Side-chain changes in a minibinder against a PadR-family protein

The starting design is a 67-residue minibinder whose three helices sit against a largely helical, phenylalanine-rich surface of the target, Transcription regulator PadR N-terminal domain-containing protein.

Starting design: SSPERLRRAFREFVEKLRFLVSSEEEKRALRRFQREFRRYLRRFERGDPAAAELMKRAFRRLFREFF

Target: MRGFLGFLILFLLSGKPMHGQELADEIGKRKGEKPSPGTIYPALKGLKESGFIKEEKEGKIITYDLTPSGKKALSIAKRRFTKTFLGVFP

Along helix 1, binder Arg5, Leu6 and Ala9 gather around target Val88, binder Phe13 and Lys16 meet target Phe81, and binder Phe19 and Leu20 reach target Phe4 and Arg30. Helices 2 and 3 help cover target Phe85, Phe89 and Pro90, while the binder's terminal Phe67 rests against target Phe11, Lys78 and Phe81. All structures and outcomes here are predictions, with no affinity measurements behind them.

Each round alters the running best, initially the starting design, and is judged against it.

Round 1. Problem: Binder Lys16, in helix 1, lies against target Phe4 and Phe81. What does Lys16Val do? Solution: Predicted affinity is lower, and the starting design stays. The variant cannot be placed reliably on the target. Short, branched valine may lack lysine's reach, and it also gives up the charge and suits a helix less well.

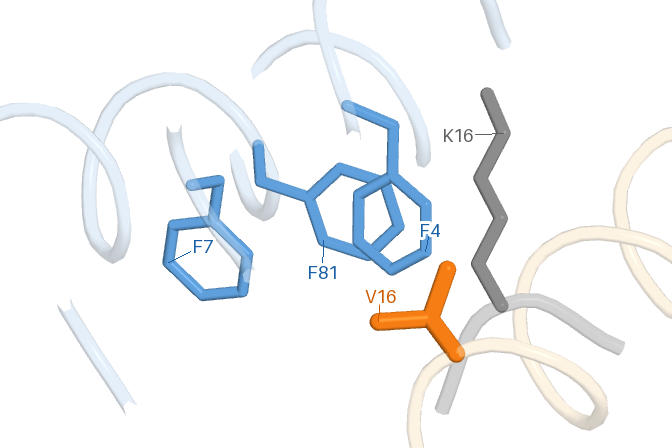
Lys16Val, with the old side chain in gray, the new one in orange, and target Phe4, Phe7 and Phe81 in blue. The close-ups each come from a single predicted structure, whose polar contacts are dashed; some don't hold up in repeat predictions, and the text doesn't count them.

Round 2. Problem: Binder Ser2, at the start of helix 1, grazes target Pro90, while binder Lys16 meets target Phe4 and Phe81. How does Ser2Leu/Lys16Val fare? Solution: The pair is disfavored by the calculation and dropped. No dependable binding arrangement emerges. Since Lys16Val is unfavorable alone, this says little about Leu2.

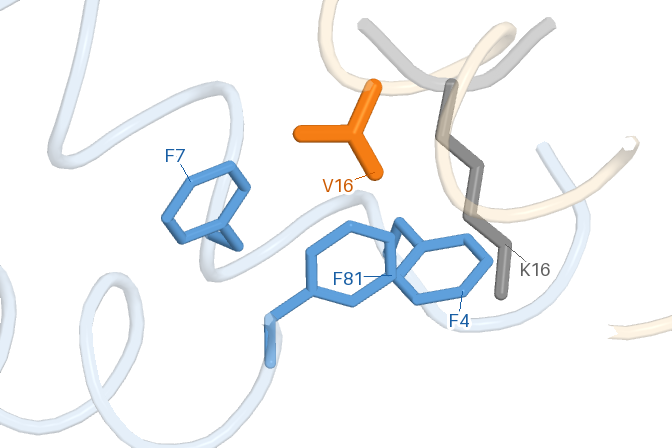
Lys16Val beside target Phe4, Phe7 and Phe81.

Round 3. Problem: Binder Phe37, in helix 2, touches target Phe85 and Phe89. What follows from Phe37Leu? Solution: Predicted affinity is about the same, and Phe37 stays. Leu37 makes no lasting target contact and binder Ala9 loses target Phe85, but binder Phe10 picks up target Phe89. That other ring may compensate.

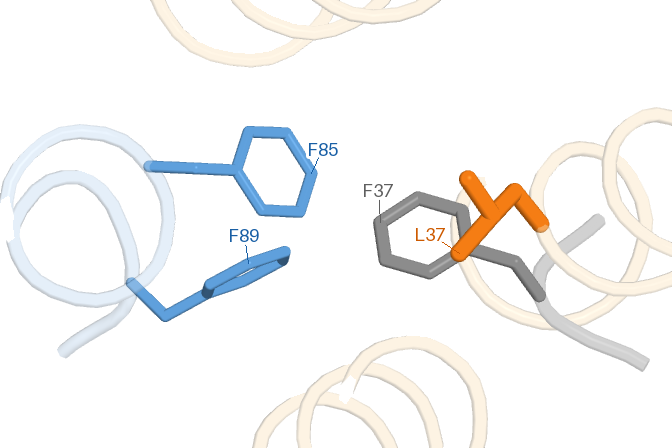
Phe37Leu with target Phe85 and Phe89.

Round 4. Problem: How does Lys16Leu fare where the binder's lysine meets target Phe4 and Phe81? Solution: It is expected to reduce affinity and is not kept. Its placement is uncertain. Leucine suits helices, so poor helix formation cannot explain both this result and valine's. Lysine's length or charge is the likelier common factor.

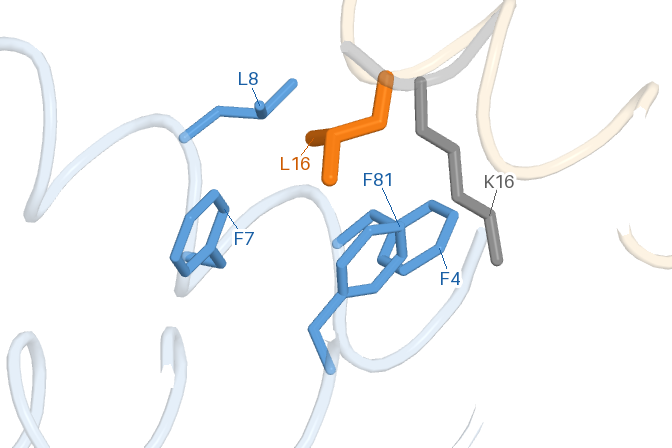
Lys16Leu with target Phe4, Phe7, Leu8 and Phe81.

Round 5. Problem: Binder Phe19, in helix 1, contacts target Phe4, Arg30 and Lys31, with a backbone hydrogen bond to Arg30. Binder Lys16 shares target Phe4 and also meets Phe81. What does Lys16Phe/Phe19Glu do? Solution: The calculation disfavors it, leaving the running best as it was. There is no trustworthy pose to inspect. Losing a positive charge and adding a negative one may matter, but neither change is isolated.

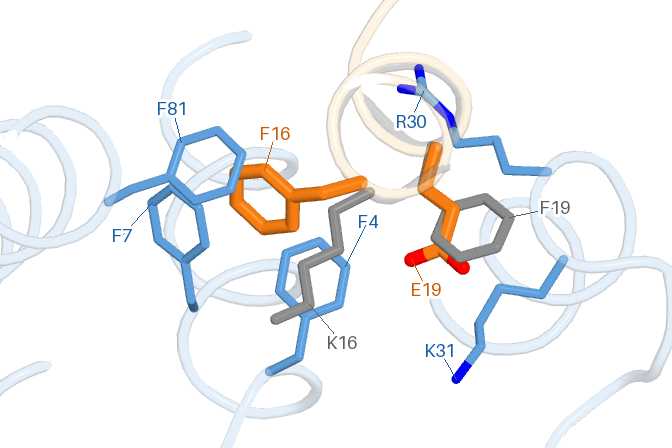
Lys16Phe/Phe19Glu laid onto the earlier design's pose, with target Phe4, Phe7, Arg30, Lys31 and Phe81.

Round 6. Problem: Binder Phe19 meets target Phe4, Arg30 and Lys31, and binder Val21, in the following loop, brushes that same arginine. What about Phe19Ala/Val21Pro? Solution: Predicted affinity is lower, and both changes are set aside. The modelled complex is too uncertain to read. Alanine removes most of a contacting side chain and proline restricts the backbone, so either could be responsible.

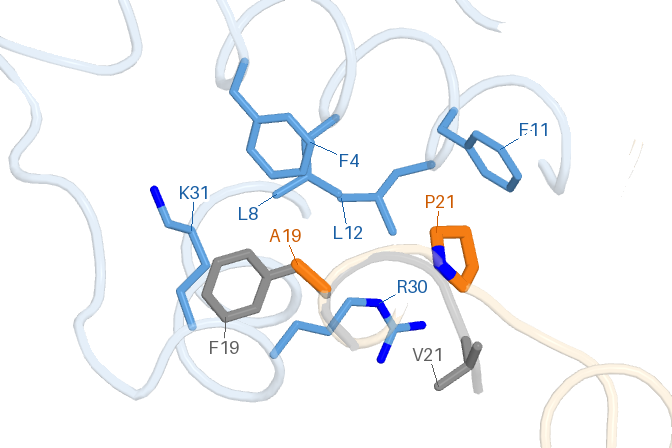
Phe19Ala/Val21Pro with target Phe4, Leu8, Phe11, Leu12, Arg30 and Lys31.

Round 7. Problem: Binder Phe19 lies against target Phe4, Arg30 and Lys31, and binder Phe63, in helix 3, against target Thr82. How does Phe19Gln/Phe63Leu compare? Solution: It is expected to enhance affinity greatly and becomes the running best. Both new residues keep the old contacts. Binder Leu17 and Leu20 gain target Phe81, and binder Phe59 gains target Phe89, while binder Met55 loses target Phe89 and binder Lys56 loses target Leu86. Slimmer side chains may let the helices settle better, and glutamine plausibly suits the polar arginine and lysine, but the credit belongs to the pair.

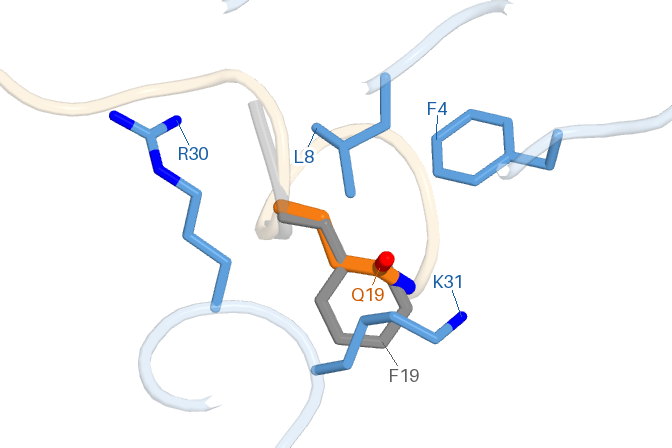
Phe19Gln with target Phe4, Leu8, Arg30 and Lys31.

Round 8. Problem: In helix 1, binder Ala9 touches target Phe85 and Val88. Binder Leu20 sits among target Phe4, Phe7, Phe11 and Phe81, with a backbone hydrogen bond to target Arg30. What does Ala9Met/Leu20Thr do? Solution: Predicted affinity is far lower, so neither is retained. No reliable pose results. Small, polar threonine would probably fill an aromatic pocket poorly, though this round alone cannot separate it from the methionine.

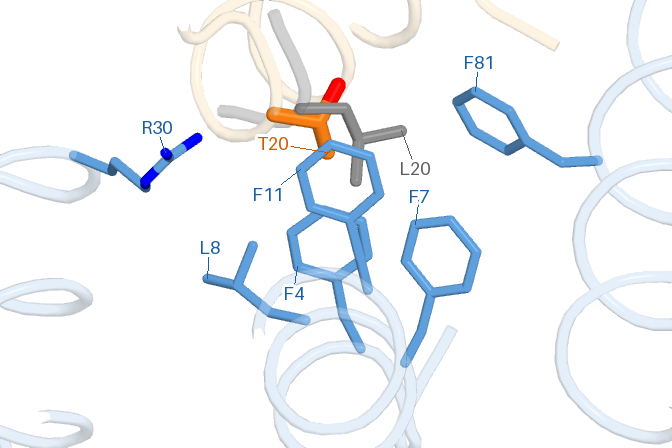
Leu20Thr with target Phe4, Phe7, Leu8, Phe11, Arg30 and Phe81.

Round 9. Problem: Binder Ala9 meets target Phe85 and Val88, and the binder's loop residue Val21 skims target Arg30. How does Ala9Met/Val21Gln fare? Solution: The calculation is essentially indifferent, and the running best stands. Met9 keeps alanine's partners and Gln21 makes a backbone hydrogen bond to target Arg30. Binder Gln19 and Ser22 gain hydrogen bonds to target Lys31 and Arg30 respectively, perhaps offset by lost packing, such as binder Leu20 against target Phe81. Methionine being tolerated here points toward Leu20Thr as the trouble in round 8.

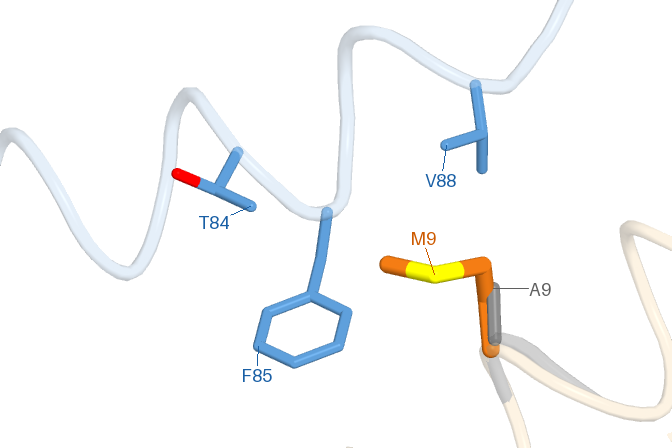
Ala9Met with target Thr84, Phe85 and Val88.

Round 10. Problem: In helix 1, binder Ser2 now has no persistent target contact, while binder Phe13 touches target Phe81 and Phe85. What comes of Ser2Leu/Phe13Ala? Solution: The pair is strongly favored by the calculation and becomes the running best. Leu2 reaches target Val88 and Pro90, while Ala13 keeps only target Phe85. Binder Gln19 gains a hydrogen bond to target Lys31, and binder Ala52 and Met55 gain target Phe89, although binder Ala9, Phe10 and Leu20 lose some packing. Leucine may extend the nonpolar interface while alanine relieves crowding, but their shares are unknown.

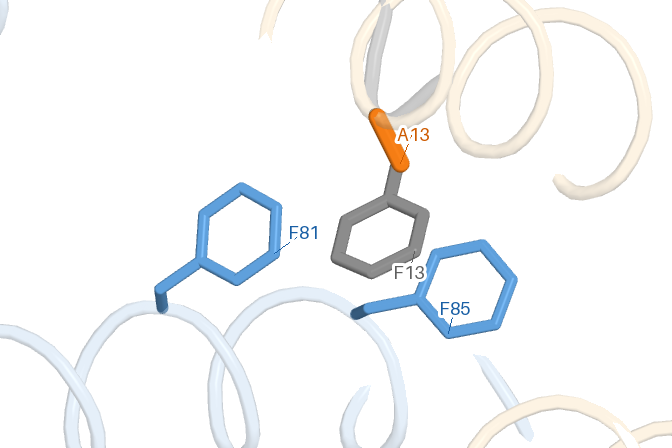
Phe13Ala with target Phe81 and Phe85.

Round 11. Problem: Binder Arg60, in helix 3, rests against target Leu86. What does Arg60Met do? Solution: It is expected to reduce affinity sharply, and arginine stays. Met60 still touches target Leu86. Binder Ala52 loses target Phe89, binder Ala9 gains target Val88, and binder Leu63 replaces Phe59 against target Phe81. These exchanges do not explain so large an effect; arginine's charge may matter.

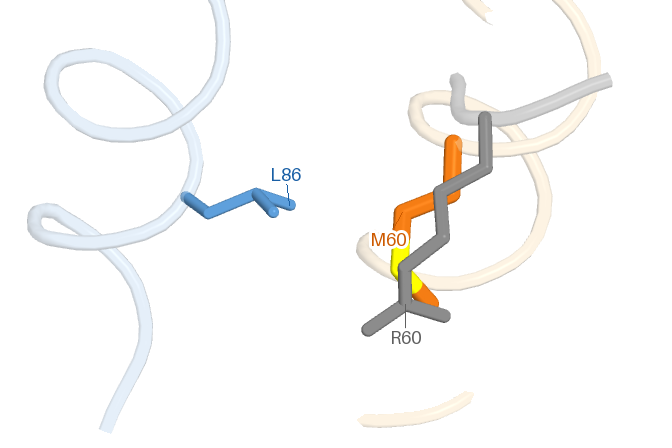
Arg60Met with target Leu86.

Round 12. Problem: Binder Gln19 contacts target Phe4, Arg30 and Lys31, hydrogen bonding to Lys31 and, through the backbone, to Arg30. How does Gln19Tyr compare? Solution: Predicted affinity is lower, so glutamine remains. Tyrosine keeps the backbone bond and touches target Phe4 and Lys31, but loses the Lys31 hydrogen bond and the packing against Arg30. A flexible amide seems to fit this polar edge better than a rigid ring.

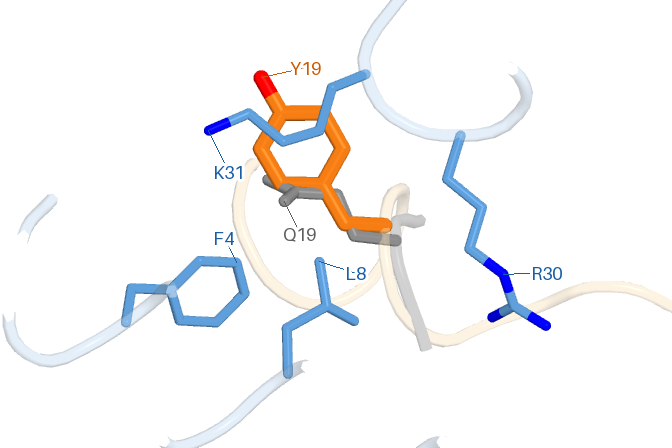
Gln19Tyr with target Phe4, Leu8, Arg30 and Lys31.

Round 13. Problem: Binder Lys16 meets target Phe4 and Phe81, and binder Lys56, in helix 3, meets target Leu86 and Phe89. What about Lys16Phe/Lys56Glu? Solution: The pair is heavily disfavored by the calculation and discarded. Phe16 adds target Phe7, Glu56 keeps only target Phe89, and binder Gln19 loses its packing and backbone bond with target Arg30. The ring may shift helix 1, or the lost positive charges may matter; neither change can be blamed alone.

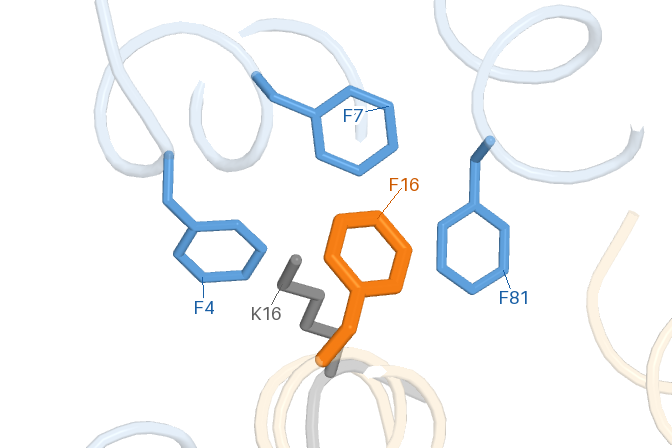
Lys16Phe with target Phe4, Phe7 and Phe81.

Round 14. Problem: Binder Leu6, in helix 1, lies against target Val88 and Phe89. What does Leu6Val do? Solution: Predicted affinity is essentially unchanged, and leucine is kept. Val6 holds the same partners. Binder Ala9 gains target Val88 and binder Leu63 gains target Phe81, while binder Phe37 loses target Phe89. A smaller nonpolar side chain apparently suffices here.

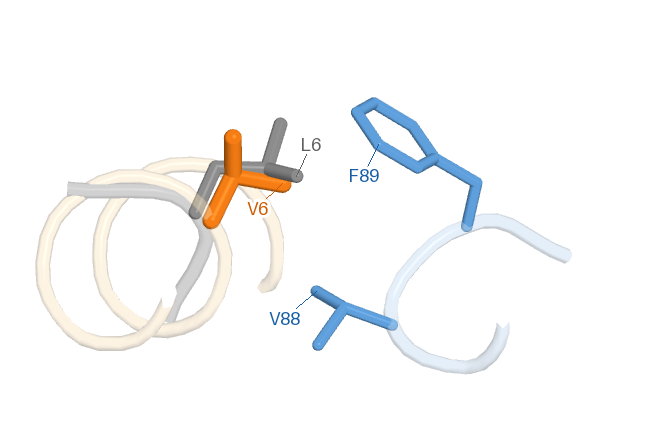
Leu6Val with target Val88 and Phe89.

Round 15. Problem: Binder Phe66, at the end of helix 3, makes only glancing contact with target Phe11. How does Phe66Val fare? Solution: Predicted affinity is higher, and this becomes the running best. Val66 is just as peripheral, but neighboring binder Phe67 regains contact with target Phe11. Removing one ring may give the next room to settle.

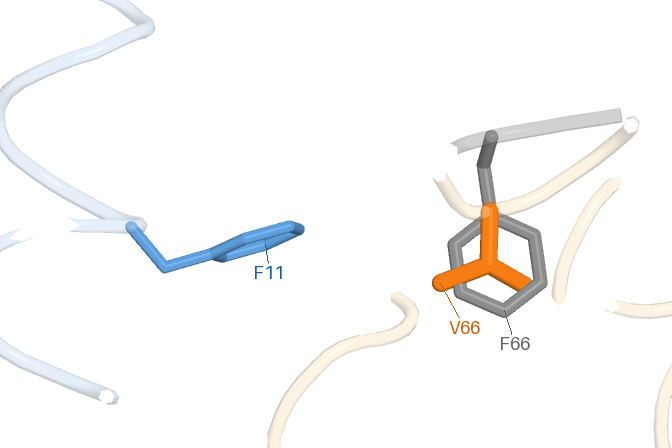
Phe66Val with target Phe11.

Round 16. Problem: Binder Ser22, in the loop after helix 1, lightly brushes target Arg30. What follows from Ser22Gly? Solution: It is neither favored nor disfavored by the calculation, and serine stays. Gly22 has the same faint contact, suggesting that this side chain contributes little.

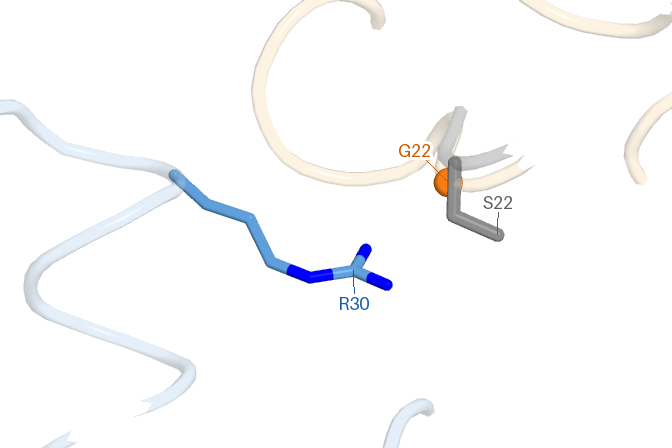
Ser22Gly with target Arg30.

The overall best is the design from round 15, carrying Ser2Leu/Phe13Ala/Phe19Gln/Phe63Leu/Phe66Val. Its predicted affinity is far higher than the starting design's, and its interface is modelled with confidence.

Final design: SLPERLRRAFREAVEKLRQLVSSEEEKRALRRFQREFRRYLRRFERGDPAAAELMKRAFRRLLREVF

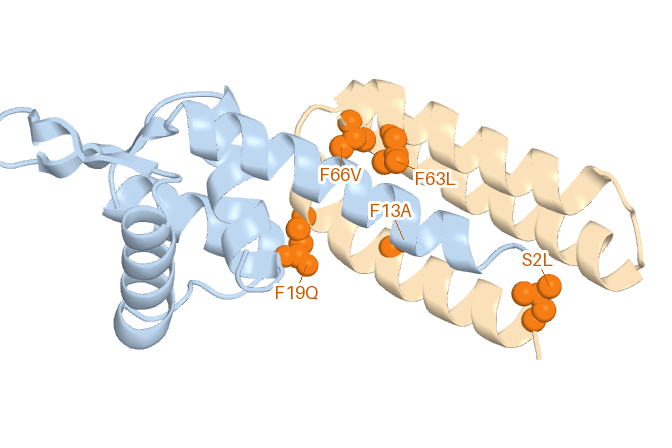
The whole final complex, with the target in pale blue, the binder in pale orange, and side chains that differ from the start as orange spheres.

What does this target want from a binder? The predictions favor nonpolar coverage of its phenylalanines by side chains of fitting size. Binder Leu20 and Phe67 cover the patch around target Phe7 and Phe11, binder Leu17 and Phe59 meet target Phe81, and binder Ala9, Ala13 and Phe37 meet target Phe85. Binder Leu2, Leu6, Ala52, Met55 and Lys56 cover the stretch from target Val88 to Pro90. More aromatic bulk is not automatically useful: every favored round replaces a phenylalanine with something smaller, although only Phe66Val does so in isolation.

The predictions also favor long, flexible side chains with polar tips: binder Gln19 beside target Arg30 and Lys31, binder Lys16 across target Phe4 and Phe81, and arginine at binder position 60. They tolerate the changes tried at binder positions 6, 22 and 37, and Ala9Met/Val21Gln. They argue against nonpolar replacements for binder Lys16 or Arg60, against tyrosine at position 19 and, less directly, against a small polar residue in place of Leu20.